# Editing a nanobody against a flavin reductase-like protein

The target is a flavin reductase-like domain-containing protein.

Target sequence: MKEISWDEALEWGSPYPYVLAVTVDKDGRPNAIGLAWWTFCSWEPKMLAISVGRERYSHECLEACGEFVLCFPSEEQKEGAWLCGTKSGRKIDKFKEGGFKAVPSKKVTPPIIEGSTVAFECKVVNKVETGDHTLFIGEIVAIHGTPERLKHLYSIHYRKLVSIDCRGNYKYNL

Starting nanobody, numbered sequentially along its chain: DVQLVESGGGLVQPGGSLRLSCAASESTFSNYAAAWYRQGPGEQRELVAVIYGGGITAYADSVKGRFTISRDNAKNMVYLLMSNLRPEDTAVYYCNRVFKDPWGQGTQVTVSS

In silico complex, binder last:
């Protein structure tokens, strides 16, 4: 064992499930942010949390809207998904620039990204300041999936995306 | 206090077309995602189409490719162009901001031969 850097640890501890948090801004325009810092955090009621930098446009959208859709992008969506993690929604329409098609949500205002392997509609029920981020805790109020698109994207420390098929054969099937 | 008035409903033959209009009383309507809903006899109200800020649209699977939602923010108007109508499209159609109260009276669309 040896002492390593923060960046080495995040890279060597990869992959992380990559997700798109879809919101609407103050003008009702859809916006998305790509992130890997999220987790499920309750079984009953079903909840998850996303960690969003306070400088990101999506942070303002979450503060104002209180709703989001957490989409698990399929490998076909890799270009748009990457753009959402690297560009600001203040300067570009990430939903349009990412080439995403919208599907209406059942319970919340932000749209679902068509072709996501999984999508969770969430209502923010709590938030916690965590250094330069805010941890937004969302109750899951609807769940969607695309059975024909199960190759989900994973992040290697925001340096590349890889796809994993949850029904694929892998060397260590325990 | 937003007042919503739906119009343009009527009786139409299968395969026909109809354009619904929604007039809103306030200019702040353009700052919301706007939607058309419908409710058939004995059914729950269901979302049909949404138009978001910036012009992104979303449709229920049952109407995709046949219906087109649009808006004119200068006039505070939202439209639903319905094409290739089917008997199962028969319903009272409502416009609203997504998941907001109150509701207008709606406009009846009847598709019958």
């Amino acid at each position: 064992m040896k002492e390593i850097s923060w960046d080495e640890a995040l890279e060597w501890g990869s992959p992380y499930p990559y997700v798109l948090a879809v919101t609407v801004d103050k003008d009702g325009r859809p916006n998305a942010i790509g992130l890997a810092w999220w987790t499920f955090c309750s079984w009953e009621p079903k909840m998850l949390a996303i960690s969003v930098g306070r400088e990101r446009y999506s942070h303002e959208c979450l503060e104002a809207c209180g709703e989001f859709v957490l989409c698990f992008p399929s490998e076909e969506q890799k270009e748009g998904a990457w753009l959402c993690g690297t560009k600001s929604g203040r300067k570009i329409d990430k939903f349009k620039e990412g080439g995403f098609k919208a599907v209406p949500s059942k319970k919340v205002t932000p749209p679902i990204i068509e072709g996501s392997t999984v999508a969770f509609e969430c209502k923010v029920v709590n938030k916690v300041e965590t250094g330069d981020h805010t941890l937004f805790i969302g109750e899951i109020v609807a769940i969607h999936g695309t059975p024909e698109r199960l190759k989900h994207l994973y992040s290697i420390h925001y340096r590349k995306l890889v796809s994993i098929d949850c029904r694929g054969n892998y060397k260590y099937n325990l | 206090d937003v007042q919503l008035v739906e119009s343009g409903g009527g009786l139409v033959q299968p395969g026909g077309s109809l354009r619904l209009s929604c007039a809103a009383s306030e200019s702040t309507f353009s700052n919301y995602a706007a939607a058309w809903y419908r409710q058939g006899p004995g059914e729950q109200r269901e979302l049909v189409a949404v138009i978001y800020g910036g012009g992104i649209t979303a449709y229920a699977d049952s109407v995709k490719g046949r219906f087109t939602i649009s808006r004119d923010n200068a006039k505070n108007m939202v439209y639903l162009l319905m094409s290739n109508l089917r008997p199962e499209d028969t319903a009272v159609y409502y416009c609203n901001r997504v998941f907001k109260d109150p509701w207008g009276q709606g406009t009846q669309v009847t598709v019958s031969s």

Nothing here is measured; all structures and outcomes are computed predictions.

## 1. G53→Y, I56→H and A58→F

The variant makes three CDR2 edits, G53→Y, I56→H and A58→F, and the predicted verdict is strongly destabilizing for binding. The starting design remains the reference, meaning the best design so far.

In that design, binder G53 forms a backbone-to-backbone hydrogen bond with target G28. Binder I56 rests on target P30, F95 and K96, and binder A58 lies against the target loop at A102, V103 and P104. The variant has no reliable placement. Three new rings may crowd this close-fitting surface, but their effects cannot be separated.

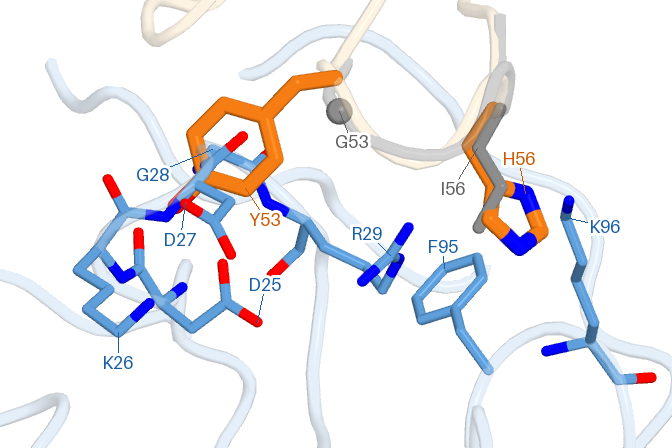
I56→H and G53→Y overlaid on the reference pose near target G28, R29, F95 and K96, with old side chains gray, new ones orange and target residues blue. Each close-up shows one of several predicted models, with close polar atoms joined by dashes; the discussion ignores those that don't recur across predictions.

## 2. G53→L, I56→F and V98→R

In the computational screen, G53→L, I56→F and V98→R are predicted to weaken binding greatly. The reference stands.

Two CDR2 residues grow again, while CDR3 exchanges the valine touching target T109 for a long, charged side chain. Crowding or buried charge could be responsible, though no dependable complex emerges to show either.

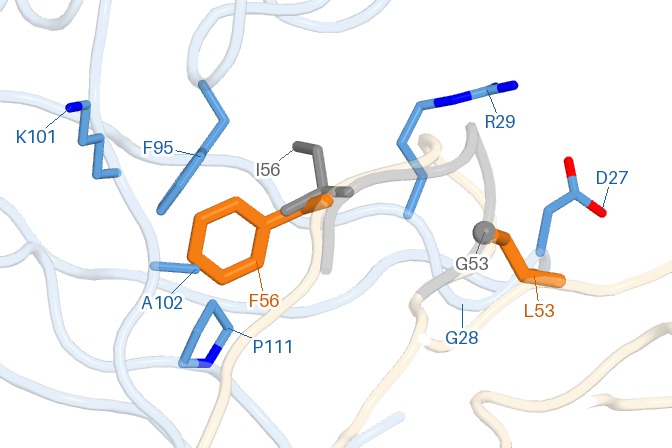
I56→F and G53→L overlaid on the reference pose near target G28, R29, F95 and A102.

## 3. N31→R and Y52→D

Modelling places N31→R with Y52→D far below the reference, and neither edit is kept.

Binder N31, in CDR1, only grazes target K26, D27 and G28. Binder Y52, in CDR2, packs against target V24, P30 and P111 and hydrogen-bonds to the backbone of target T109. The variant's position is uncertain, but a short carboxylate is probably a poor substitute for a ring on this nonpolar patch.

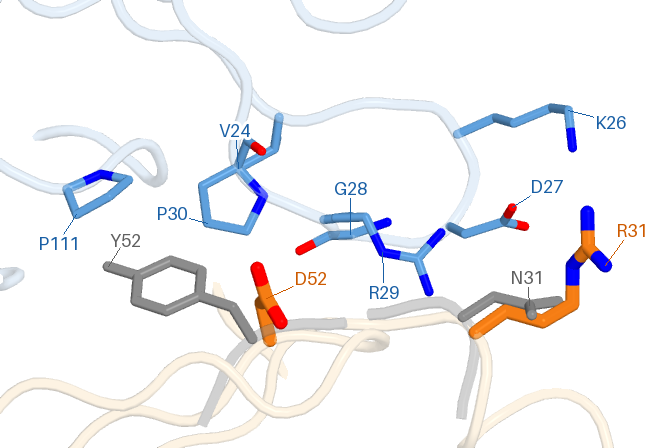
Y52→D and N31→R overlaid on the reference pose near target V24, D27, P30 and P111.

## 4. G53→N, V98→I and F99→H

For G53→N, V98→I and F99→H, the predicted verdict is stabilizing for binding. This variant becomes the reference.

Binder H99 keeps the phenylalanine's packing against target K106, K107 and V108, and adds hydrogen bonds to the backbone of target S105, K106 and V108. In place of glycine's backbone bond, binder N53 hydrogen-bonds to the backbone of target D27 and lies against target G28 and R29. Binder I98 retains the contact with target T109, against which binder Y52 now also packs. Pairing polar side chains with exposed target backbone probably helps, although no edit is isolated.

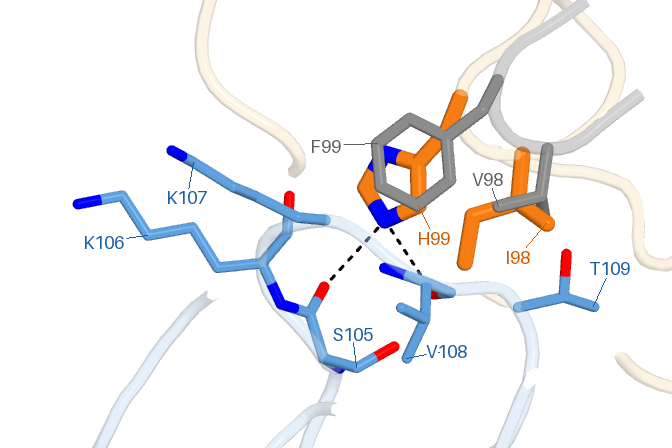
F99→H and V98→I beside the target loop from S105 to T109.

## 5. H99→W

The CDR3 edit H99→W is predicted to weaken binding, so histidine stays.

Tryptophan merely brushes target K106 and K107, giving up histidine's close packing and its hydrogen bonds to the loop backbone. Elsewhere, binder N53 gains a backbone bond to target G28 but loses contact with target R29. This single edit suggests that the loop prefers a compact, polar ring to a larger aromatic surface.

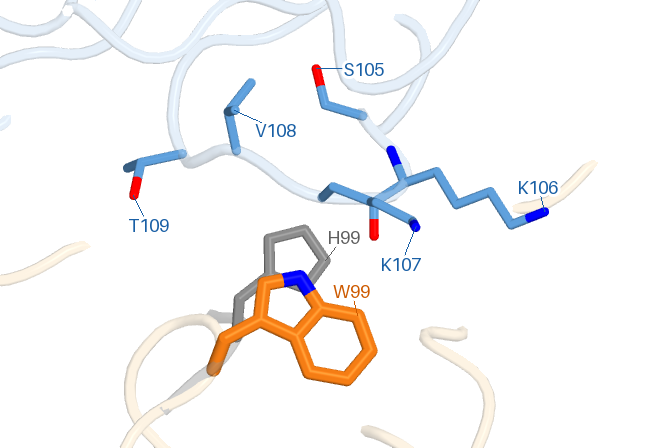
H99→W beside target S105, K106, K107 and V108.

## 6. A33→L, Y52→W and H99→W

Computation ranks A33→L, Y52→W and H99→W far below the reference, which is retained.

Binder A33, in CDR1, lies just within reach of target T109, while binder Y52 and H99 both bond to target backbone. All three grow, and no trustworthy pose results. H99→W is already unfavorable alone, so this variant says little about either of the other edits.

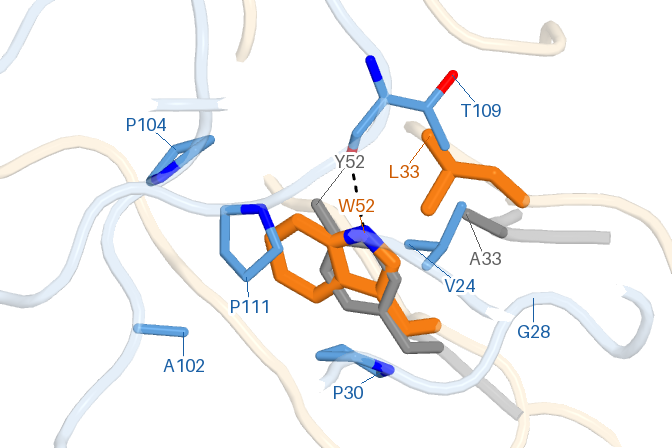
Y52→W and A33→L near target G28, P30, T109 and P111.

## 7. Y59→V

The edit is Y59→V in CDR2, and the predicted verdict is about neutral for binding. The reference keeps its tyrosine.

The old side chain skims target P104, and the new one skims target A102 and P104. Neither packs closely, which suggests a peripheral position that contributes little.

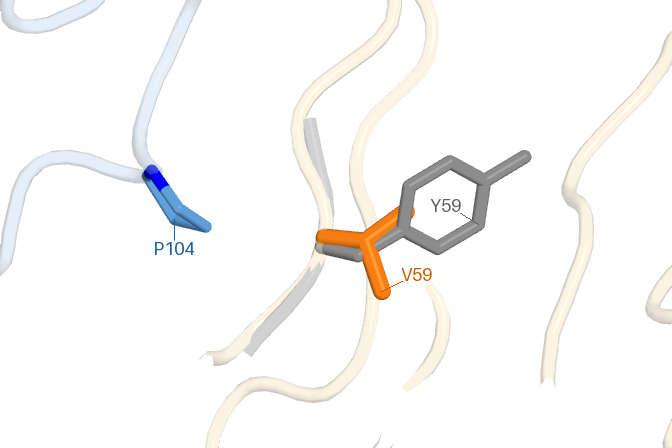
Y59→V beside target P104.

## 8. A33→V

In the screen, A33→V is predicted to strengthen binding, and it enters the reference.

Where alanine scarcely reaches target T109, valine fits against both T109 and target G28. Binder N53 also gains a backbone-to-backbone hydrogen bond with that glycine. The two added methyl groups appear to fill a small gap between the target's strand and loop.

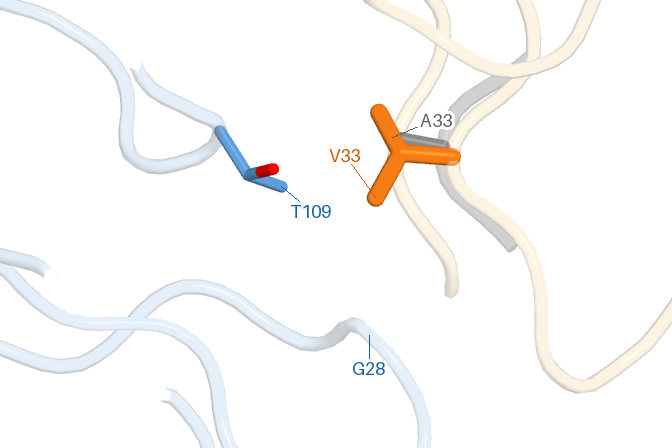
A33→V beside target G28 and T109.

## 9. A58→N

Modelled against the target, A58→N falls far below the reference. Alanine stays.

Its methyl group sits against target A102, V103 and P104, whereas the asparagine variant cannot be placed with confidence. The likely difficulty is that a larger, polar amide finds too little room, or too few hydrogen-bond partners, on this nonpolar stretch.

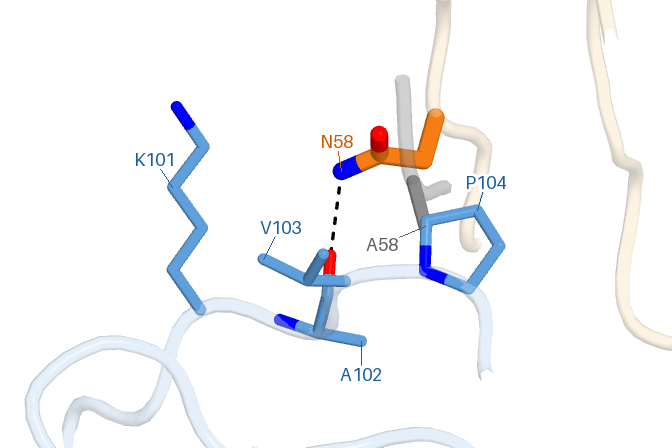
A58→N beside target K101, A102, V103 and P104.

## 10. V50→Q, Y52→V and A58→V

The CDR2 edits V50→Q, Y52→V and A58→V are computed to be strongly destabilizing for binding. None is carried forward.

A polar residue replaces the valine at the edge of target P104, the ring covering target P30 and P111 disappears, and the closely packed alanine gains a branch. Any of these could hurt, and without a credible pose the cause stays open.

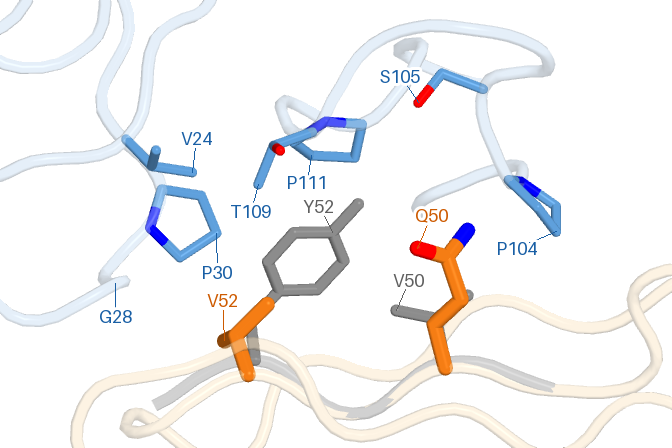
Y52→V and V50→Q overlaid on the reference pose near target P30, P104, T109 and P111.

## 11. N31→K, A34→M and I56→L

Together, N31→K, A34→M and I56→L are predicted to strengthen binding. All three pass into the reference.

Binder K31 turns a glancing contact with target D27 into packing and a salt bridge. Binder L56 keeps isoleucine's contacts with target P30 and F95 and also reaches target A102, while binder V50 settles against target P104. Binder M34, in CDR1, makes no persistent target contact, like the alanine before it. Charge pairing and leucine's different branching are both plausible contributors.

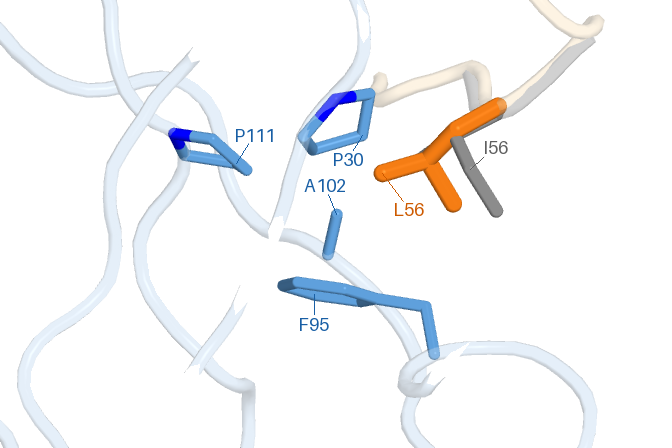
I56→L among target P30, F95, A102 and P111.

## 12. S30→N, Y52→E and N53→R

The prediction puts S30→N, Y52→E and N53→R far below the reference, which is unchanged.

Binder S30, in CDR1, hardly meets target D27, but the other two positions are closely engaged. Glutamate brings charge to the tyrosine's nonpolar patch, and arginine replaces the small amide bonded to the backbone of target D27. Both look costly, although the variant gives no reliable contacts to confirm this.

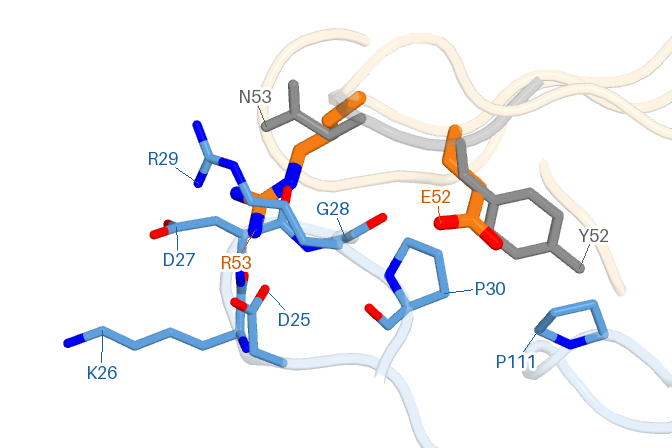
Y52→E and N53→R overlaid on the reference pose near target D27, R29, P30 and P111.

## 13. S30→T and Y52→W

For S30→T with Y52→W, the predicted verdict is stabilizing for binding. The variant becomes the reference.

Binder W52 preserves the hydrogen bond to the backbone of target T109 and the packing against target P30 and P111. It trades packing on target V24 and T109 for A102 and P110. In CDR1, binder Y32 now lies against target D27 and G28, while binder K31 loses its packing and salt bridge with D27. Binder T30 has no steady target contact, so the broad indole against the prolines is the likelier source of the gain, though it is not tested alone.

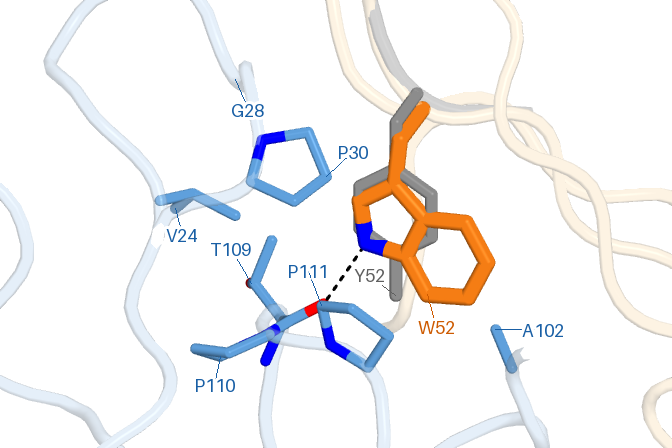
Y52→W among target P30, A102, T109, P110 and P111.

## 14. V33→Y and N53→E

In the screen, V33→Y with N53→E is predicted to weaken binding sharply. The reference holds.

No convincing bound arrangement appears. Tyrosine may overfill valine's space between target G28 and T109. Glutamate cannot donate a side-chain hydrogen bond as asparagine can, and its charge may be repelled by target D27.

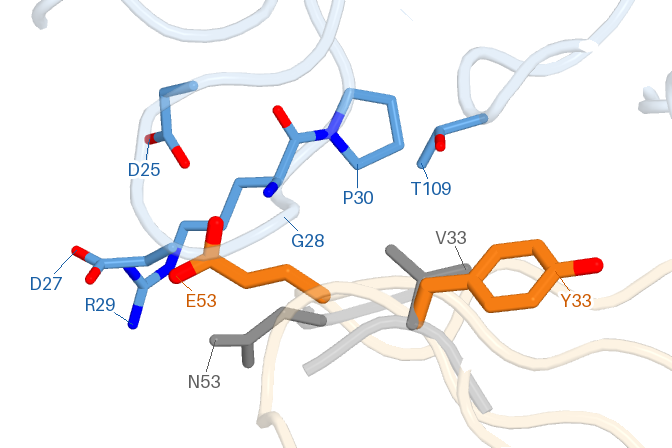
V33→Y and N53→E overlaid on the reference pose near target D27, G28, R29 and T109.

## 15. W52→R, G54→A and A58→I

Modelling places W52→R, G54→A and A58→I far below the reference, and all are dropped.

Binder G54, in CDR2, has no lasting target contact to lose. Arginine, however, replaces the indole among the target's prolines, and isoleucine adds bulk against target A102 to P104. The pose is unresolved, so misplaced charge and crowding remain inferences.

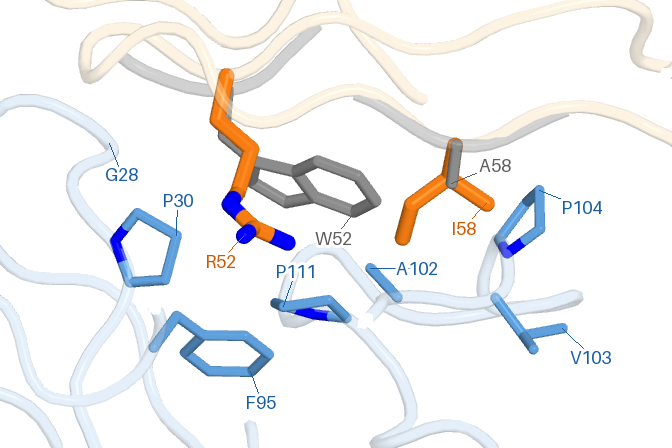
W52→R and A58→I overlaid on the reference pose near target P30, A102, P104 and P111.

## 16. V33→F, G54→S and Y59→F

The variant carries V33→F, G54→S and Y59→F, and the predicted verdict is strongly destabilizing for binding. The reference is kept.

Binder F33 still contacts target G28 and T109, binder S54 gains contact with target R29, and binder F59 remains marginal to target P104. The losses lie elsewhere: binder W52 leaves target A102 and P110, and binder H99 loses its bond to the backbone of target S105. The larger residue at binder position 33 may wedge the surfaces apart, but the other edits could share responsibility.

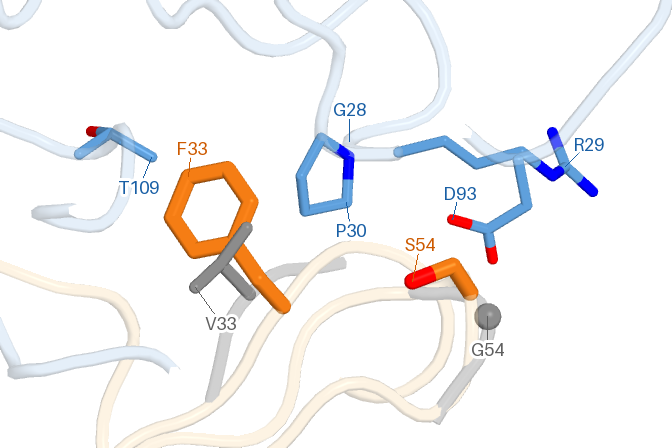
V33→F and G54→S near target G28, R29, P30 and T109.

## What the target wants from a binder

The best design is variant 13, which is predicted to bind far better than the start and has a confidently modelled interface. It carries S30→T, N31→K, A33→V, A34→M, Y52→W, G53→N, I56→L, V98→I and F99→H.

Final sequence: DVQLVESGGGLVQPGGSLRLSCAASESTFTKYVMAWYRQGPGEQRELVAVIWNGGLTAYADSVKGRFTISRDNAKNMVYLLMSNLRPEDTAVYYCNRIHKDPWGQGTQVTVSS

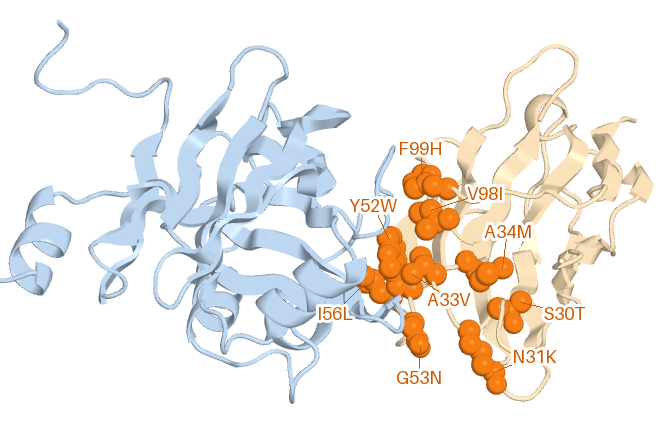
The whole final complex, with the target pale blue, the binder pale orange and side chains that differ from the start as orange spheres.

The predictions favor a nonpolar center built on CDR2. Binder position 52 suits an aromatic residue that covers the target's prolines and bonds to the backbone of target T109, with tryptophan in the best design. Beside it, binder L56 meets target P30, F95, A102 and P111, and a small A58 joins binder L47 and V50 around target P104. Modest aliphatic residues, binder V33 and I98, pack against target T109.

Around this center, the predictions favor compact polar side chains that bond to target backbone: binder N53 at target D27, and binder H99 along target S105 to V108. The binder's framework K64 keeps its salt bridge to target E114.

The predictions disfavor asparagine at binder position 58 and tryptophan at 99, each tested alone. Combined edits suggest, less directly, avoiding charged or small residues at 52, bulky or charged ones at 53, rings at 56, and anything larger than valine at 33 or alanine at 58.